User: The target is the SET domain of human histone-lysine N-methyltransferase NSD3: PDAEIIKTERRGWGLRTKRSIKKGEFVNEYVGELIDEEECRLRIKRAHENSVTNFYMLTVTKDRIIDAGPKGNYSRFMNHSCNPNCETQKWTVNGDVRVGLFALCDIPAGMELTFNYN

The starting antibody Fv, numbered sequentially along each chain, is: VH: EVQLLESGGGLVQPGGSLRLSCAASGFTFSSNTMSWVRQAPGKGLEWVSSIEGSGGTTYYADSVKGRFTISRDNSKNTLYLQMNSLRAEDTAVYYCAREVSTDGSYNDLEWVWGQGTTVTVSS VL: QAVLTQPASLSASPGASASLTCTLRSGINVGRKFIYWYQQKPGSPPQYLLRYLSDSFKQQGSGVPSRFSGSKDASANAGILLISGLQSEDEADYYCMIQRNNAWVFGGGTKLTVL

This is the structural model for those sequences.
């Protein structure tokens, strides 16, 4: 794969690219289960009851969240940054909502991949 | 509906200058990257230059860098191309285009093209 | 080597399908690029048809019939515009385009003739 999971100094695990990536290039899909706010709240409650503190929820719209925990890919390890090198884009294709990660700038090999969670 | 109306083309001698304009309507001009694309007679399409919505970031094809300047006036919804040191190979129809947005916007926008304005560089 | 290579011409019969290819230069991975497609008829500006990254990330232009579709041939490093159910009105020049190094690059175009 073109990326690897790393131990970061301050944010636990992160994702680092093994290759250089050019501005605008597709990085990966943020894969997971599409759930609503009610299901999201229930899953967070259950996780707290089981002492799980890592959540891989990405809000797409008000009532549409992608839960990358059970069925995600390496993208779930991307950390937040207020000055990110990647952005999420929401796509609706044949009624299905998908989220792609795209490079905001040229990213050298070895650099951590980040996006703005908000 | 989106409209792009180019003007300013004409006949000019090599070494001369022209300024092209593109009047835009039907969309939020200041939020969109705009471009110029040209097509020489009987030839294919060639991207010339782009300018981001704010006007702060510009891009140029190598063939025009240093000779052409793209600009915009967001208060007038107008895109410009100042063409200096014109050469015979700059002869083309010049199209104004609105690019698809890539700045975190959802993907509902598409490229839209004007009707073009003709520039002829000839002795 | 050109950044994008398209065959200069292609002919197909009404009702058949045409498969127009856009081959990327070695070193540019077709799987990582949106391939944009445009139609141009004589005397008219280009018209946007669609863009295609994958079945999960694609977008059809407004008013463009569903018989126009995008795909890719990874083994040939090529984008593909498929036009099914060919009609005489589909006779036109077709251009592919990608974004590369903060620039846009067009292919040389394919003239499709519907016989």
């Amino acid at each position: 794969p073109d990326a690897e999971i790393i131990k970061t100094e301050r944010r636990g695990w992160g994702l680092r690219t093994k290759r250089s990536i050019k501005k605008g290039e597709f990085v990966n899909e943020y894969v997971g289960e599409l759930i609503d706010e009610e299901e999201c709240r229930l899953r967070i409650k259950r996780a707290h009851e089981n002492s799980v503190t890592n959540f891989y929820m990405l809000t797409v719209t008000k009532d549409r969240i992608i839960d990358a925990g059970p069925k995600g890919n390496y993208s779930r390890f991307m950390n937040h940054s207020c000055n990110p090198n990647c952005e999420t884009q929401k796509w609706t294709v044949n009624g299905d909502v998908r989220v792609g990660l795209f490079a905001l700038c040229d990213i050298p090999a070895g650099m951590e991949l980040t996006f703005n969670y908000n | 509906e989106v409209q792009l109306l180019e003007s300013g083309g004409g006949l000019v001698q090599p070494g001369g200058s022209l300024r092209l304009s593109c009047a835009a309507s039907g969309f939020t001009f200041s939020s969109n990257t705009m471009s110029w694309v040209r097509q020489a007679p009987g030839k294919g399409l060639e991207w010339v230059s782009s300018i981001e919505g704010s006007g702060g970031t510009t891009y140029y094809a190598d063939s025009v860098k240093g000779r052409f300047t793209i600009s915009r006036d967001n208060s007038k919804n107008t895109l410009y191309l100042q063409m200096n040191s014109l050469r015979a190979e700059d002869t083309a129809v010049y199209y104004c285009a609105r690019e698809v947005s890539t700045d975190g916007s959802y993907n509902d926008l598409e490229w839209v093209w004007g009707q073009g304005t003709t520039v002829t560089v000839s002795s | 080597q050109a950044v994008l290579t398209q065959p200069a011409s292609l002919s197909a019969s009404p009702g058949a399908s045409a498969s127009l290819t856009c081959t990327l230069r070695s070193g540019i991975n077709v799987g990582r690029k949106f391939i944009y497609w445009y139609q141009q008829k004589p005397g008219s500006p280009p018209q946007y048809l669609l863009r295609y990254l994958s079945d999960s990330f694609k977008q059809q232009g407004s008013g463009v019939p569903s018989r126009f579709s995008g795909s890719k041939d990874a083994s040939a490093n090529a984008g593909i515009l498929l036009i099914s159910g060919l009609q005489s009105e589909d006779e036109a020049d077709y251009y592919c385009m990608i974004q590369r190094n903060n620039a846009w690059v067009f292919g040389g175009g394919t003239k499709l003739t519907v016989l």

Expert: Every structure and binding change here is a computational prediction, not a measurement.

User: Does light K33R/R100Y weaken the predicted interaction?

Expert: No, it is essentially unaffected, so the starting design remains our template. In CDR-L1, R33 forms a salt bridge with target E25 where K33 has no steady partner, and light R32 gains a backbone hydrogen bond to target F26. Position 100 in CDR-L3 makes no lasting contact either way, while light S56 loses its packing against target R98.

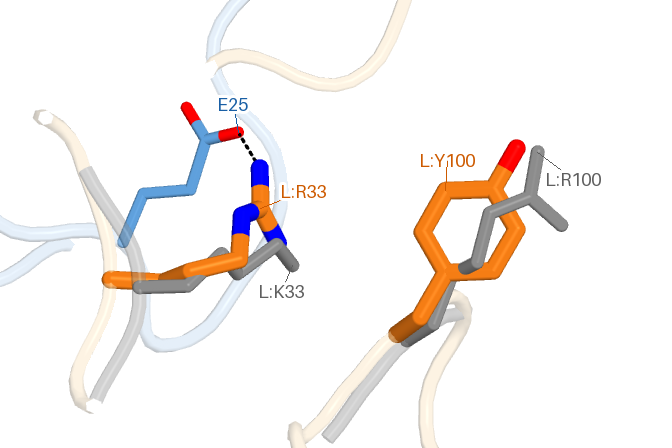
Light K33R/R100Y near target E25, with old side chains gray, new ones orange and target residues blue. Only one of the repeated predictions is pictured each time, with dashes for its possible hydrogen bonds; the text counts only contacts that most of the models share.

User: Suppose light L53F were present. Would the antibody be a poorer predicted binder?

Expert: Yes, a poorer one. This CDR-L2 leucine rests against target F26 and F102. With phenylalanine the antibody has no reliable placement, perhaps because a larger, rigid ring crowds those two aromatics.

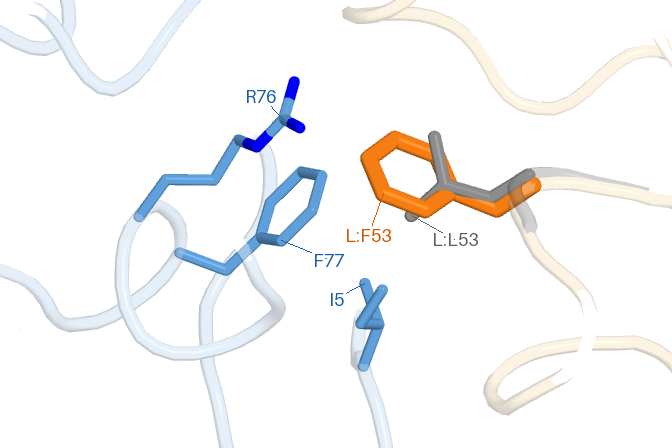
Light L53F with target I5, R76 and F77, the template overlaid on the new pose.

User: Is light F57Q predicted to be a gain-of-affinity swap?

Expert: No, it reduces predicted affinity. F57, also in CDR-L2, nestles among target F26, E29, W91, R98, V99 and G100. The mutant's pose is uncertain, and polar glutamine probably cannot replace the ring's broad packing.

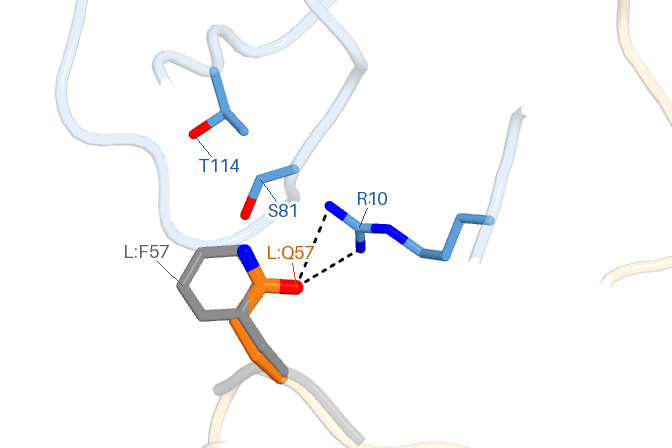
Light F57Q with target R10, S81 and T114, the template overlaid on the new pose.

User: True or false: heavy Y106Q would outperform the template in modelled binding.

Expert: False, it would probably underperform. The CDR-H3 tyrosine lies against target W91, and glutamine offers that tryptophan less flat surface. This is a tentative explanation, since the mutant cannot be placed with confidence.

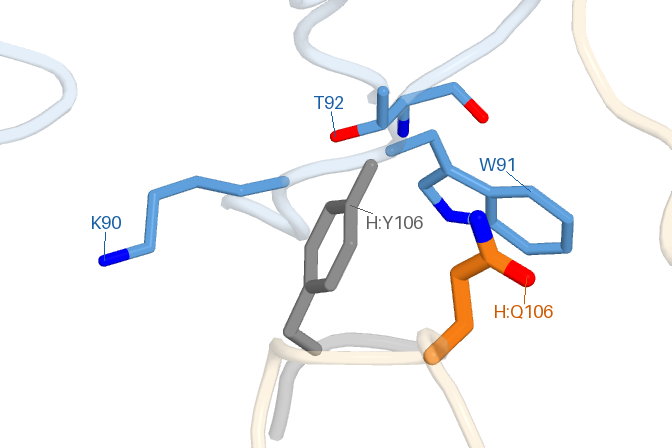
Heavy Y106Q with target K90, W91 and T92, shown as an overlay.

User: Does heavy Y106G/light F34L weaken the computed interaction?

Expert: Yes, it does. Both lost rings touch target W91, and light F34, in CDR-L1, also meets target F102. No dependable pose emerges, and this pair alone cannot show which loss matters.

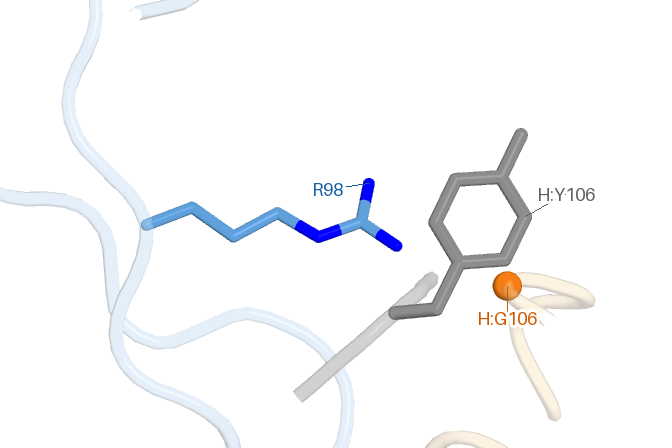
The heavy Y106G swap with target R98, shown as an overlay.

User: Suppose only heavy Y106G were present. Would predicted binding be poorer?

Expert: Yes, it would. Glycine removes the side chain that meets target W91 and may also loosen CDR-H3. Either effect could explain why the antibody's position becomes uncertain.

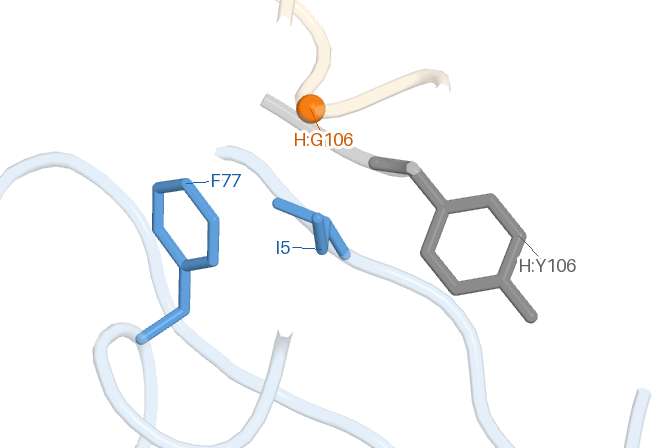
Heavy Y106G with target I5 and F77, shown as an overlay.

User: Is heavy V100P/light S56Y expected to gain affinity?

Expert: No, predicted affinity is about unchanged, and the template stays. In CDR-L2, tyrosine keeps serine's hydrogen bond and packing with target R98. Heavy position 100 has no steady target contact either way, but contacts change elsewhere in CDR-H3. Heavy Y106 gains hydrogen bonds to the target backbone at Q89 and K90, heavy N107 loses target W91, and heavy D103 nears the like-charged target E87. These gains and losses may cancel.

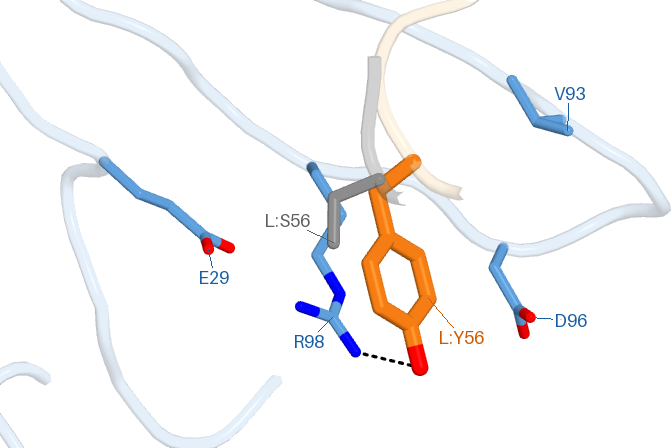
Light S56Y with target E29, V93, D96 and R98.

User: True or false: light F34L alone would beat the template in predicted binding.

Expert: False, it would underperform. Leucine is still hydrophobic, yet the pose becomes unreliable. Target W91 and F102 seem to need the size and flat face of phenylalanine.

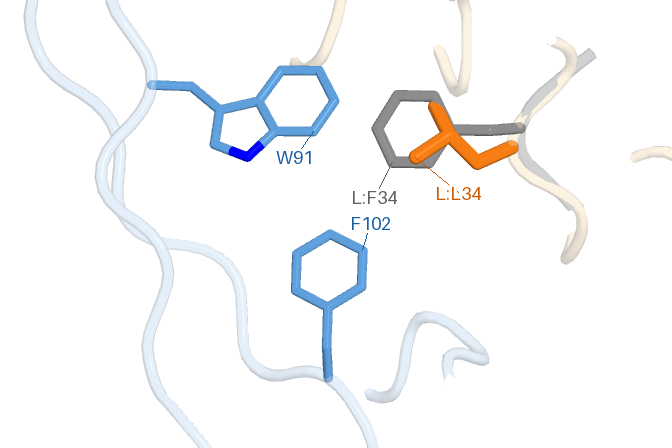
Light F34L with target W91 and F102.

User: Does light L53Y/F57Y weaken the modelled interaction?

Expert: Yes, it weakens it. Both original residues cover the largely hydrophobic patch around target F26, and the mutant has no convincing placement. Extra bulk at 53 or a buried hydroxyl at either position could be responsible, but the pair does not separate them.

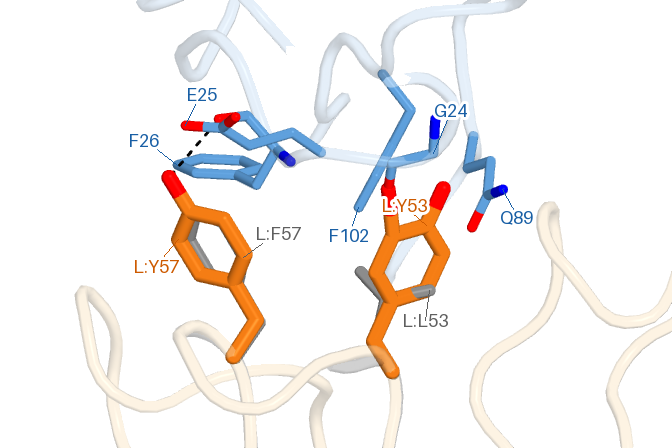
Light L53Y/F57Y with target G24, E25, F26, Q89 and F102, shown as an overlay.

User: Suppose heavy N107M were present. Would you expect a poorer binder?

Expert: Yes, a poorer one is predicted. This CDR-H3 asparagine sits against target W91. Methionine might seem a good partner for tryptophan, but the pose becomes doubtful, suggesting that the short polar side chain fits better.

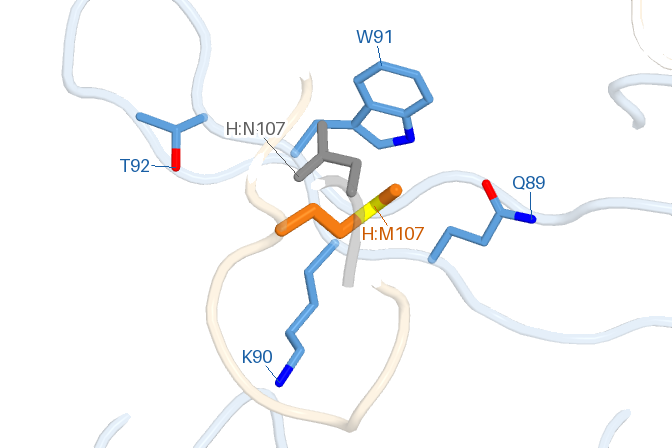
Heavy N107M with target Q89, K90, W91 and T92.

User: Does light F34Y/N101S bring a predicted gain in affinity?

Expert: No, it brings a loss. Tyrosine adds a hydroxyl to the ring facing target W91 and F102, while serine shortens a CDR-L3 residue that only grazes target K22. The new contacts are uncertain, and neither swap can be blamed from this mutant alone.

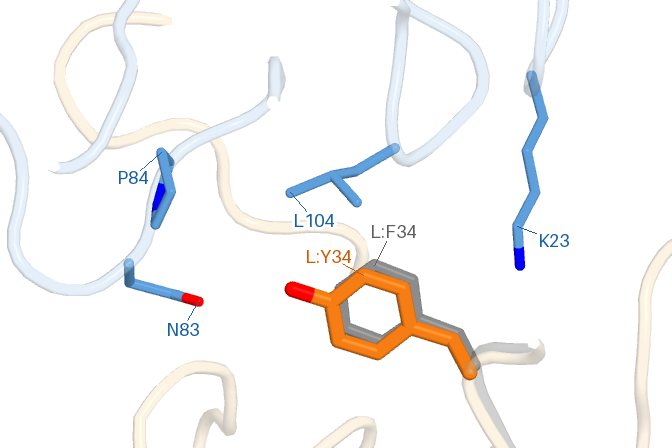
Light F34Y with target K23, N83, P84 and L104, shown as an overlay.

User: True or false: heavy Y106G/N107G would outperform the template in computed binding.

Expert: False, it would fall short. Two neighboring side chains that meet target W91 disappear, and no clear pose remains. Consecutive glycines may also make the loop costlier to hold in place.

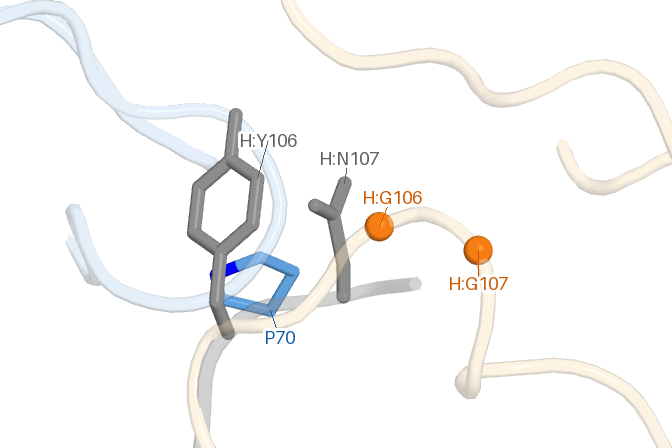
Heavy Y106G/N107G with target P70, shown as an overlay.

User: Does heavy T33P/Y106G weaken the predicted interaction?

Expert: Yes, it does. T33 in CDR-H1 has no regular target partner, whereas Y106 meets target W91. The mutant's placement is unresolved, as with Y106G alone, so proline offers no evident rescue.

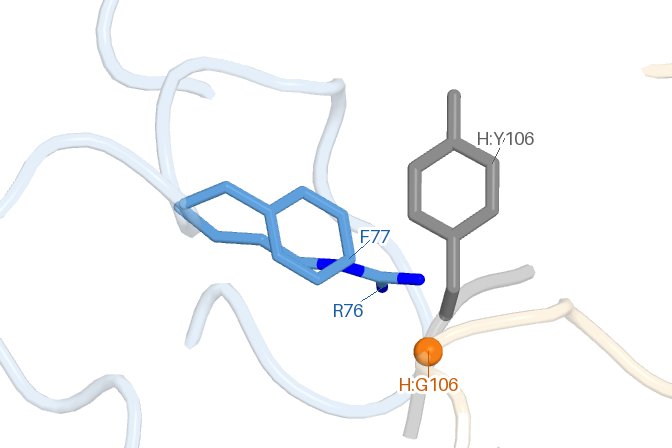
The heavy Y106G swap with target R76 and F77, shown as an overlay.

User: Suppose heavy D103N/light S56I were present. Would modelled binding be poorer?

Expert: No, better, and this mutant becomes the template. Light I56 gives up serine's hydrogen bond but still packs against target R98. Heavy 103 has no steady contact before or after, though removing its charge might help near target E87. Heavy Y106 and light R32 gain backbone hydrogen bonds to target K90 and F26, respectively. Light Q59 reaches target W91, while light K58 leaves target V93. Neither swap can take sole credit.

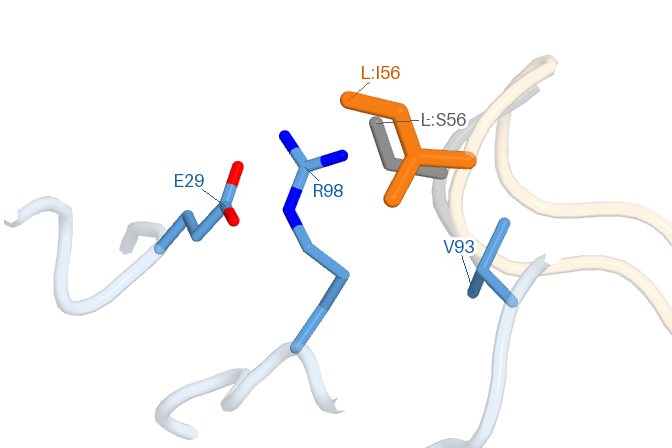
Light S56I with target E29, V93 and R98.

User: Is heavy Y106G/light I56E predicted to raise affinity?

Expert: No, predicted affinity falls sharply. In this template, heavy Y106 touches target Q89 and W91 and bonds to the K90 backbone, while light I56 leans on target R98. Glutamate could in principle pair with that arginine, but there is no trustworthy pose to show it.

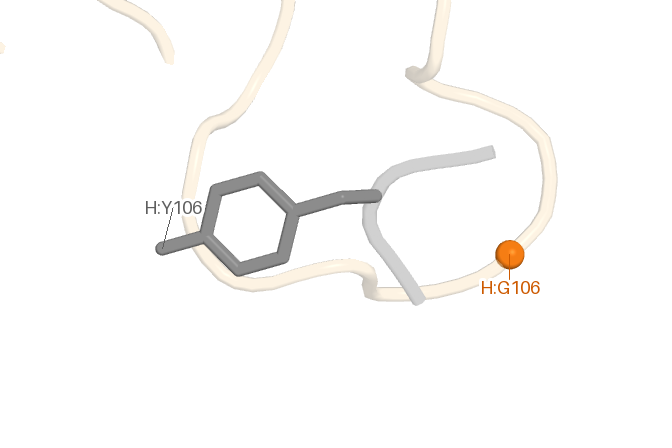
The heavy Y106G swap, shown as an overlay.

User: True or false: light N101S would outperform the template in predicted binding.

Expert: True, and it is carried forward. Asparagine only brushes target K22 and D106, whereas serine hydrogen-bonds to D106. Its small hydroxyl apparently suits that spot, even though light N102 loses its packing against target K23. This points to F34Y as the problem in light F34Y/N101S, although the templates differ.

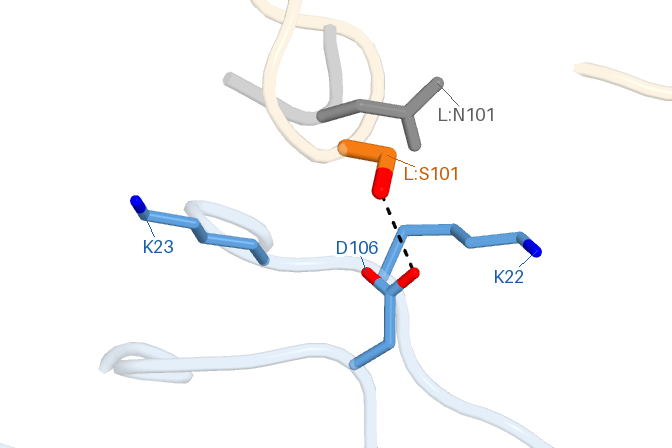
Light N101S with target K22, K23 and D106.

User: On this template, does heavy Y106G/light I56E weaken the computed interaction?

Expert: No, it is essentially unaffected, and the swaps are not kept. Heavy G106 retains the backbone bond to target K90, and light E56 packs against target R98 without a salt bridge. Heavy G104 adds a backbone bond to K90, while heavy T102 and light K58 pick up target Q89 and V93. Heavy Y59 loses its hydrogen bond to target K23, and light Q59 leaves target W91. Only light S101 separates this from the earlier mutant with these swaps, so it may steady the complex enough to tolerate them.

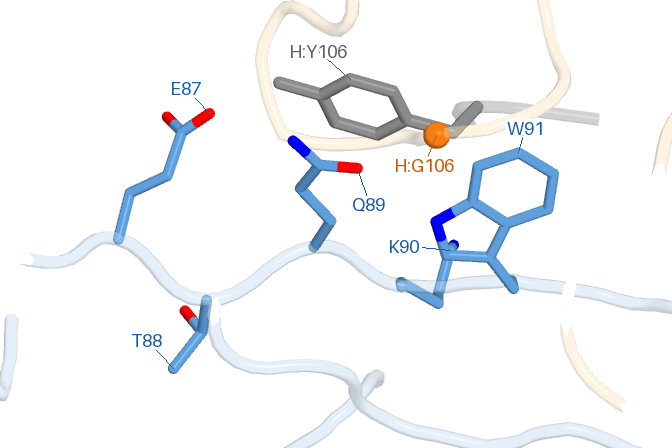
Heavy Y106G with target E87, T88, Q89, K90 and W91.

User: Suppose light K33R/R100Y were added now. Would the antibody be a poorer predicted binder?

Expert: No, a better one, and it becomes the template. Light K33 already forms a salt bridge with target E25 here, and arginine preserves it. Light Y100 now lies against target K22, where R100 has no steady contact. A neutral ring plausibly suits a lysine neighbor better than another positive charge, though the swaps are not separated. The same pair only ties on the starting design, so its value depends on the surrounding sequence.

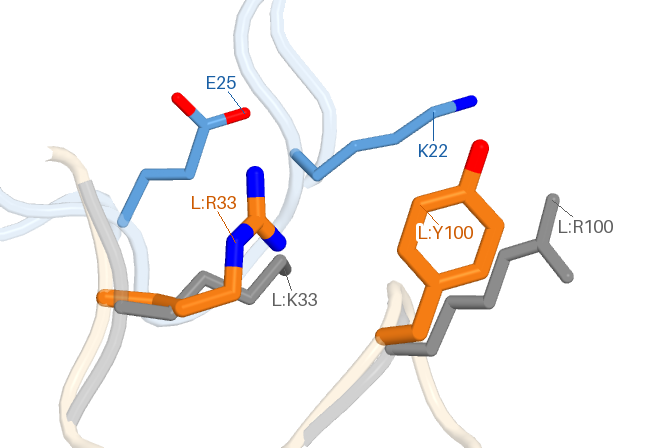
Light K33R/R100Y with target K22 and E25.

User: Which design is best overall?

Expert: The one carrying heavy D103N and light K33R/S56I/R100Y/N101S. It is predicted to bind far better than the start, with moderate confidence in its interface: VH: EVQLLESGGGLVQPGGSLRLSCAASGFTFSSNTMSWVRQAPGKGLEWVSSIEGSGGTTYYADSVKGRFTISRDNSKNTLYLQMNSLRAEDTAVYYCAREVSTNGSYNDLEWVWGQGTTVTVSS VL: QAVLTQPASLSASPGASASLTCTLRSGINVGRRFIYWYQQKPGSPPQYLLRYLSDIFKQQGSGVPSRFSGSKDASANAGILLISGLQSEDEADYYCMIQYSNAWVFGGGTKLTVL

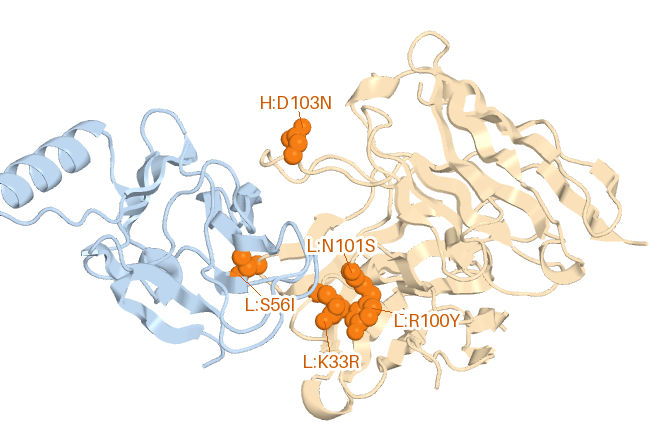
The final complex, with the target pale blue, the antibody pale orange and side chains that differ from the start as orange spheres.

User: What does this target want from a binder?

Expert: The predictions favor closely fitted hydrophobic side chains over target F26, W91 and F102: phenylalanine at light 34 and 57, and leucine at light 53. Beside W91 they favor asparagine at heavy 107 and tyrosine at heavy 106, although that ring appears less essential once light S101 is present.

Around this core, the favored design has light R32 and R33 pairing with target D2 and E25, a small hydroxyl at light 101 for target D106, and a ring at light 100 against target K22. Light 56, beside target R98, seems more tolerant, with isoleucine favored in combination with a neutral heavy 103.

The predictions argue against enlarging light 53, shrinking or adding polarity to light 34 and 57, or putting methionine at heavy 107. Glycine at heavy 106 is risky without support elsewhere.